Shaping a nanobody around a phenylalanine on a helical target

Let's begin with a phenylalanine. It projects from a helix near the start of our target, a tetratricopeptide repeat protein from an Acidobacteriota bacterium, and our binder, a nanobody, gathers side chains around it. Every structure and every verdict here comes from computation, with no affinity actually measured.

Here is the target: MSSRIETLRSFLEASPDDCFVRYGLAQEHVKAGADEAAIEEFQRILAIDPTYQAAYYHAGRAHQRLGQNSAAGDVFERGIEMSVTNGDPHARSELEAALAELPSSN

And here is the starting nanobody: QVQLVESGGGLVQAGGSLRLSCAASGSTSDIAVTGWYRQAPGKERELVAAIFLSKGSTYYADSVKGRFTISRDNAKNTVYLQMNSLKPEDTAVYYCAALLRRGFPIYWGQGTQVTVSS

Modelled complex:
């Protein structure tokens, strides 16, 4: 088991609602190829702070790597809506491009 | 990059006090969390205290609550662990660790021995 992940978990147990530390743990899961674990952490971030813009993109990419195109599209669309609320045109552009790459369902 | 150097360990009688220091150098403005871990012989390393720099919040393990205090001196880039009412079960090597913001790297000090005699 990675000592980086264990250390991040220790800090997160010490402060369970810290979205910064949780985002770090999610990204370590992505690096390890553990996309389901990463998605669980990104979902928890968004439950705590729905304005955490970066979580939408990375959660959608993790869904995409798992072949979960419908879930990826849903989270990209929610991220686009949030990017308007946050006034973040870079995030909006990035999410729109990611959404456009997904196969069309109809 | 960050380097961490612990100091302040030593031998103390039960009931006594020690103050550990974790001096940071390098990219210290990037440090987001500093924690104190300890590892006794034959046991797993455990987090005993942490300071979360953005909120200033602190954490203590149940075994040290009310006896240990973590604090930071930003001007010196140093985090302290004040250990009061020490018990023989506090005997361990104490390590500080820092989590940085960019890329989430974690740096560790070399450790400092604390020995509490009965």

Counting sequentially along each chain, with no antibody numbering scheme, that phenylalanine is target F11. Binder V33, Y37, L47, A50, F52 and L99 surround it. On the next helix, target F20 meets binder A32, L99, R101 and F104. Each mutant is built on the running best and compared with it, and all substitutions are in the binder.

We start with L100D, in CDR3, where the leucine only grazes target F20. The mutant comes out far behind in the prediction, with no reliable placement on the target. So slight a contact hardly explains that; perhaps the leucine supports the loop itself.

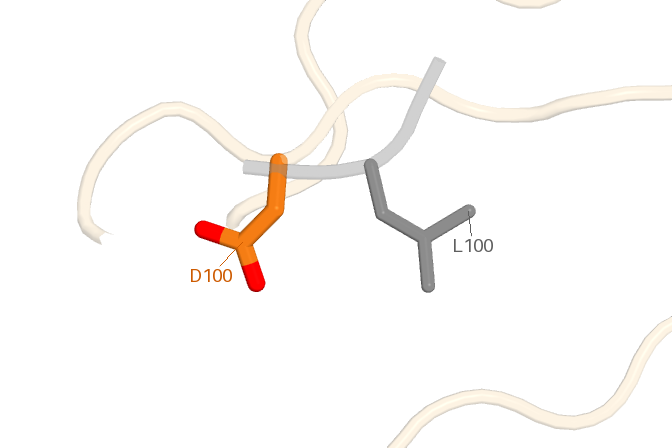
L100D, with the old side chain gray and the new one orange; target residues, blue in other close-ups, are too distant to appear. Throughout, dashed lines are the polar contacts of just the one model drawn; the text follows the consensus of the predictions, so the two can differ.

Next door, L99F changes a leucine nestled against target L8, F11 and F20. Predicted affinity decreases sharply, and no convincing complex forms. Both side chains are hydrophobic, so the likely problem is fitting a larger, rigid ring among the target's own rings.

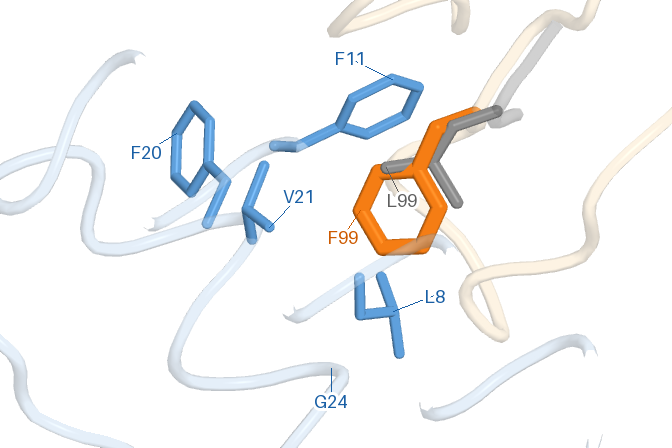
L99F beside target L8, F11 and F20.

Over in CDR2, F52L replaces a ring lying against target F11, A14 and S15. This is predicted to be very harmful, leaving the binding position uncertain. Leucine keeps the oily character but may lack the flat face that covers this end of the helix.

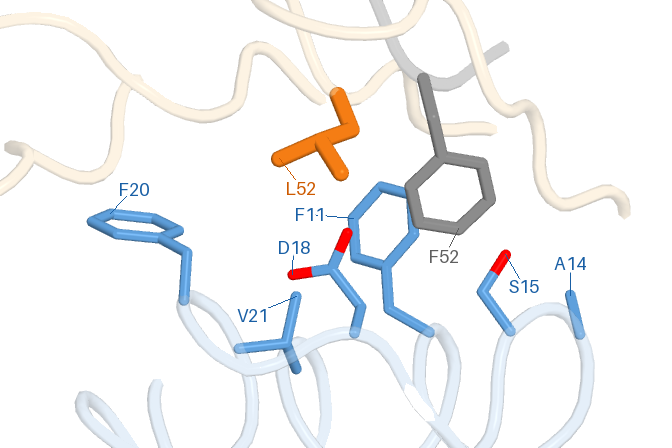
F52L with target F11, A14 and S15.

Now take F52R/Y59N/L99R. Binder F52 and Y59 share target A14, while L99 reaches target L8, F11 and F20. We get a much poorer predicted binder that finds no settled position. Burying arginine near F11 is plausibly costly, though we cannot separate the substitutions.

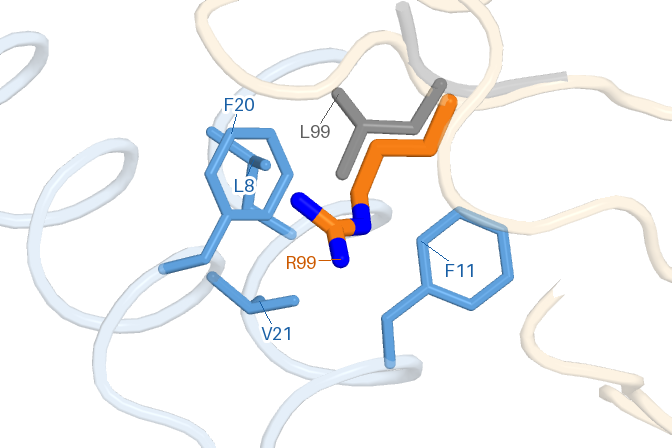
L99R, overlaid on the earlier pose, near target L8, F11 and F20.

F52M/Y59L/F104L trades rings for nonaromatic hydrophobic side chains, both at the CDR2 pair beside target A14 and at binder F104, which meets target R4, F20, Y23 and G24. The modelled interaction gets much weaker, and no contacts can be trusted. Lost ring surface may matter, but we cannot say where.

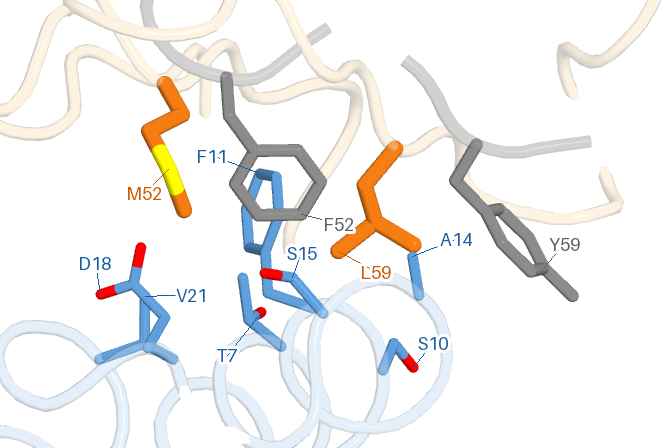
F52M and Y59L around target F11, A14 and S15.

What about G35Y? This glycine sits just within reach of target F11. The mutant falls far behind in the prediction. The nanobody docks differently, with the tyrosine against target R92 and hydrogen bonded to E96. The original arrangement probably has no room for a ring here.

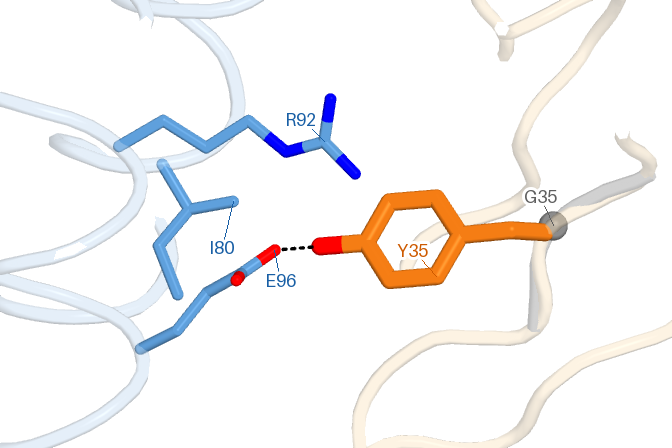
G35Y, with the old binder overlaid on the new pose, near target I80, R92 and E96.

V33S alters a CDR1 valine that leans on target F11. Predicted affinity drops steeply, without a dependable docking arrangement. Serine is smaller and polar, so it presumably leaves part of the target's ring poorly covered.

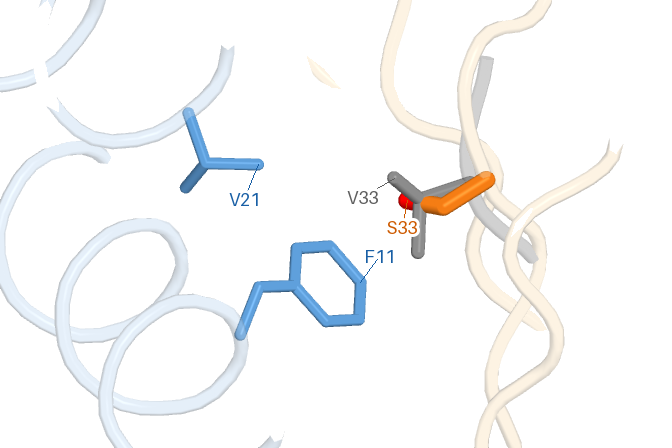
V33S, overlaid on the earlier pose, with target F11 and V21.

Back in CDR3, I106R replaces an isoleucine resting on target R4 and T7. It is a far poorer predicted binder, and its placement is unresolved. A positive charge beside target R4 could be repelled, and the compact hydrophobic contact may be lost too.

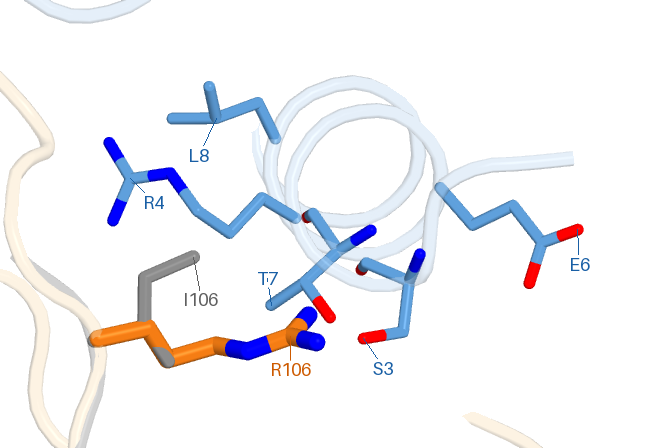
I106R, overlaid on the earlier pose, near target R4, T7 and L8.

F52L/Y59T/L100F changes the CDR2 rings over target A14 and the leucine at the fringe of target F20. The combination is predicted to be very harmful and yields no clear complex. F52L does similar damage alone, so we learn little about its companions.

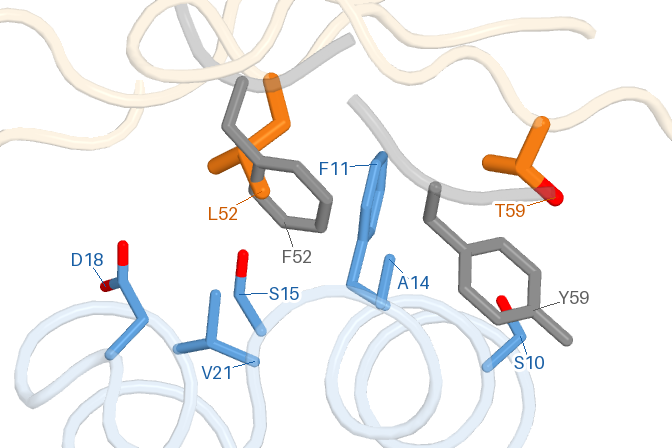
F52L and Y59T beside target F11, A14 and S15.

P105A changes a CDR3 proline that only brushes target R4. Predicted affinity increases, and this mutant becomes the running best. The alanine makes equally faint contact with R4, so the contacts don't explain the gain. Removing proline's backbone constraint might let the loop settle more comfortably.

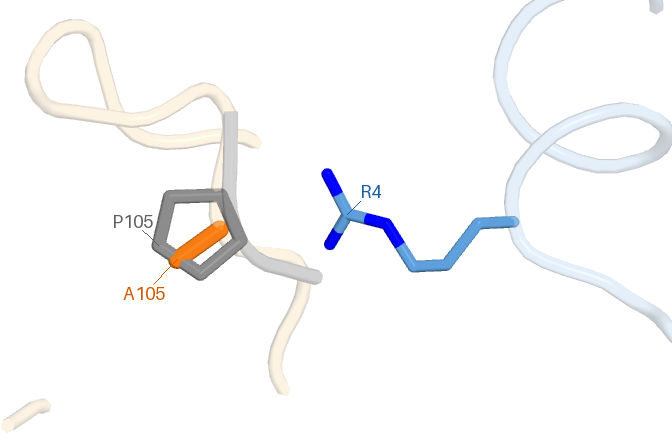
P105A next to target R4.

With A105 carried forward, I106Y again replaces the isoleucine against target R4 and T7. The modelled interaction becomes far weaker. Tyrosine keeps those contacts and adds a hydrogen bond to the R4 backbone, but binder Y37 loses one to target S10. The bulkier residue may shift the nanobody, making a local gain costly elsewhere.

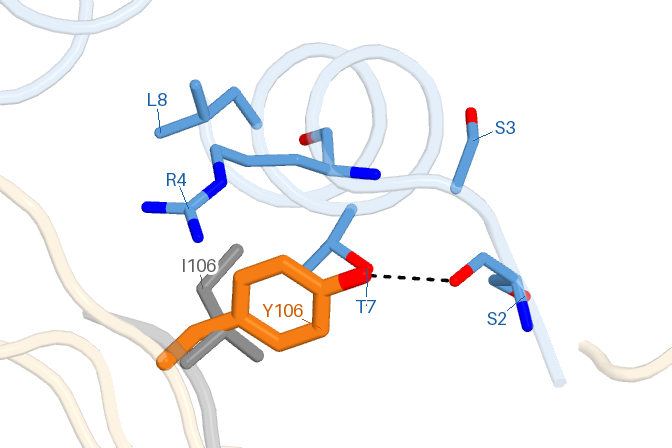
I106Y among target R4, T7 and L8.

G35V/F52W/Y59R enlarges the glycine near target F11 and changes both CDR2 rings beside target A14. It comes out far behind in the prediction, with no credible binding geometry. Crowding by valine or tryptophan is a reasonable guess, although the new charge could also contribute.

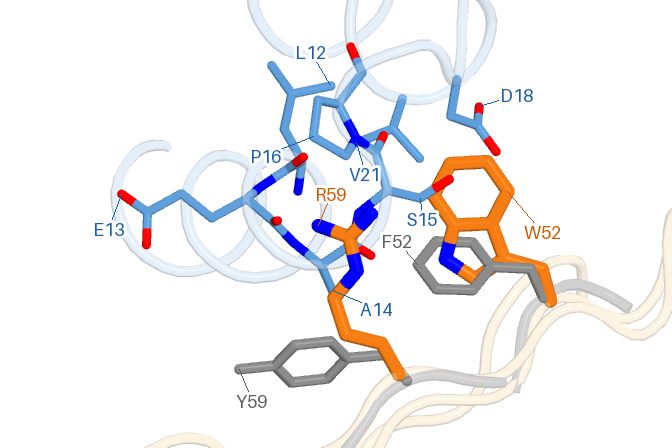
F52W and Y59R, overlaid on the earlier pose, near target E13, A14, S15 and D18.

Now consider T34V/R101Y/F104L. Binder T34 has no lasting target contact, and R101 touches target F20. Binder F104 lies against target F20, Y23 and G24, with a backbone hydrogen bond to R4. The mutant is a better predicted binder, and all three substitutions join the running best. V34 still makes no steady contact, Y101 meets target F20, and L104 keeps its predecessor's contacts while adding target Q27. Tyrosine may suit F20 better than a charged side chain does, but no substitution can claim the credit alone. Notice that F104L also appeared in a mutant that fell far behind, in different company.

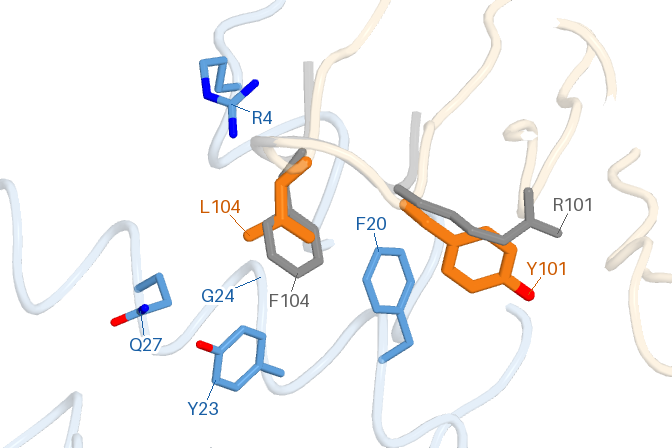
F104L and R101Y with target R4, F20, Y23, G24 and Q27.

In this background, binder F52 touches target A14, S15 and D18, and the next substitution is F52R alone. Predicted affinity decreases greatly. Arginine forms a salt bridge with target D18 but gives up the packing against A14 and S15. An ion pair competing with water apparently cannot replace the ring's fit.

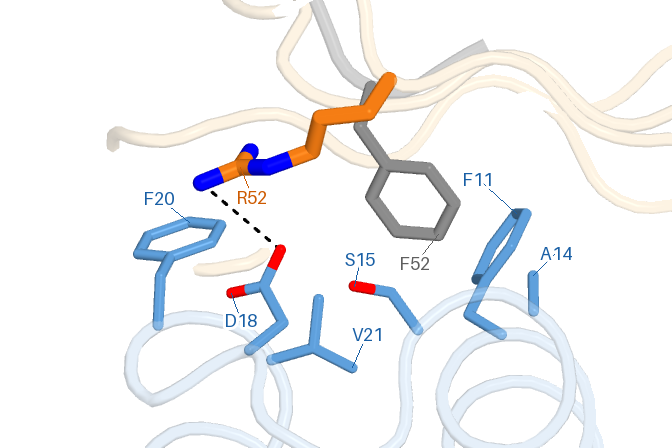
F52R beside target A14, S15 and D18.

G35L/F52E/Y59H changes that same ring, the glycine near target F11 and the tyrosine on target A14. The modelled interaction weakens severely, and the nanobody has no well-defined position. Glutamate could repel target D18 and leucine could crowd F11, though neither effect is isolated.

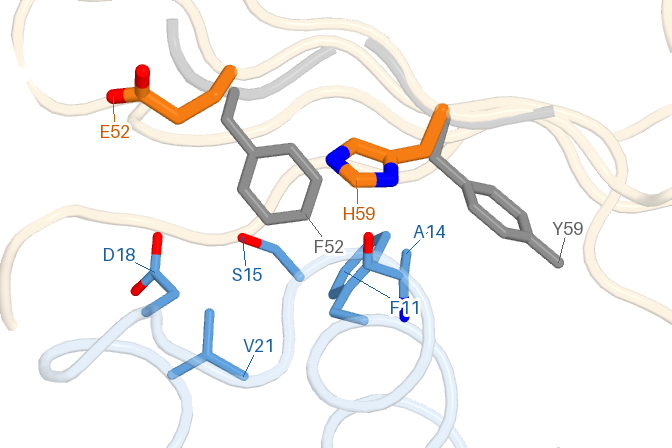
F52E and Y59H, overlaid on the earlier pose, with target A14, S15 and D18.

In CDR1, A32Y replaces a small alanine touching target F20. This is predicted to be helpful, and we carry it forward. The tyrosine spreads across target D18, F20 and V21 and hydrogen bonds to D18. Binder K55 also gains a hydrogen bond to target S15 and a salt bridge with D18, while binder F52 lets go of target D18 and binder L104 of target Q27. A ring tipped with a hydroxyl seems well matched to this hydrophobic patch with an acidic edge.

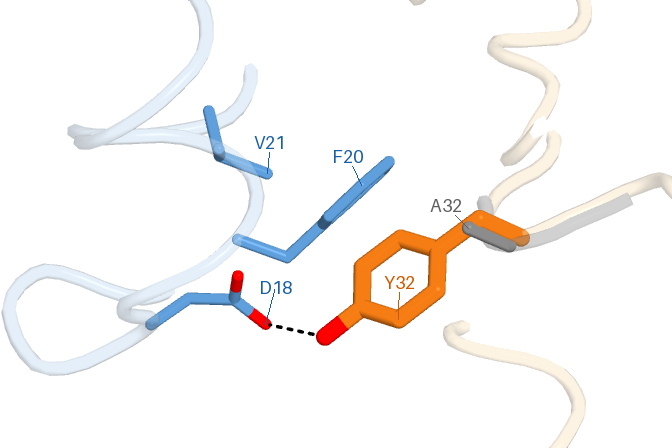
A32Y with target D18, F20 and V21.

Y32L/Y59K/L104P changes that new tyrosine, the tyrosine on target A14, and the leucine that meets target R4, F20, Y23 and G24. The result is a much poorer predicted binder with no trustworthy placement. Leucine's side chain cannot hydrogen bond to D18, and proline may disturb the backbone bond to R4; either could contribute.

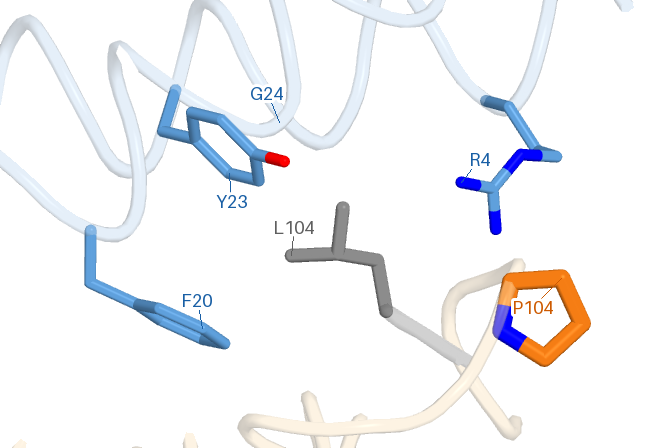
L104P, overlaid on the earlier pose, near target R4, F20, Y23 and G24.

F52L now returns, in a running best where the ring touches target A14 and S15. It lands far behind in the prediction, again without a reliable complex. The preference for phenylalanine's shape seems to survive the changes around it.

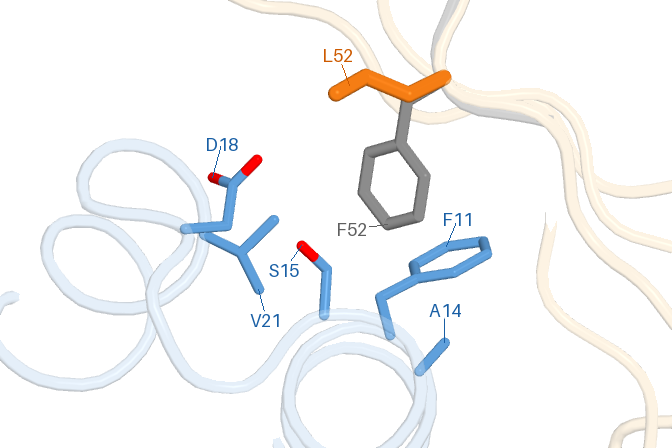
F52L, overlaid on the earlier pose, beside target F11, A14 and S15.

Our best design overall is therefore A32Y/T34V/R101Y/F104L/P105A, a far better predicted binder than the start, with a confidently modelled interface.

Its sequence is: QVQLVESGGGLVQAGGSLRLSCAASGSTSDIYVVGWYRQAPGKERELVAAIFLSKGSTYYADSVKGRFTISRDNAKNTVYLQMNSLKPEDTAVYYCAALLYRGLAIYWGQGTQVTVSS

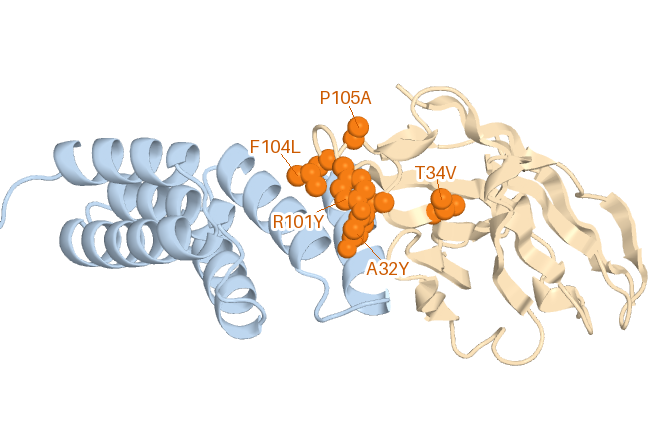
The whole final complex, with the target pale blue, the binder pale orange and the side chains that differ from the start as orange spheres.

So what does this target want? The predictions favor a close hydrophobic fit around target F11, built from binder V33, Y37, L47, A50 and L99, with glycine left at 35. They favor phenylalanine at binder 52 over target A14 and S15; Y59 sits alongside, though it is never changed alone. Around target F20, the favored design has binder Y32, Y101 and L104, with Y32 and K55 as polar partners for target D18. Against target R4 and T7, they prefer a compact isoleucine at binder 106, preceded by alanine in place of proline.

They disfavor serine at binder 33, a ring at 35 or 99, aspartate in place of L100, and arginine or tyrosine at 106. And they warn against trading a good fit for a new hydrogen bond or salt bridge: here, added polar contacts accompany a predicted gain when the hydrophobic packing stays largely in place.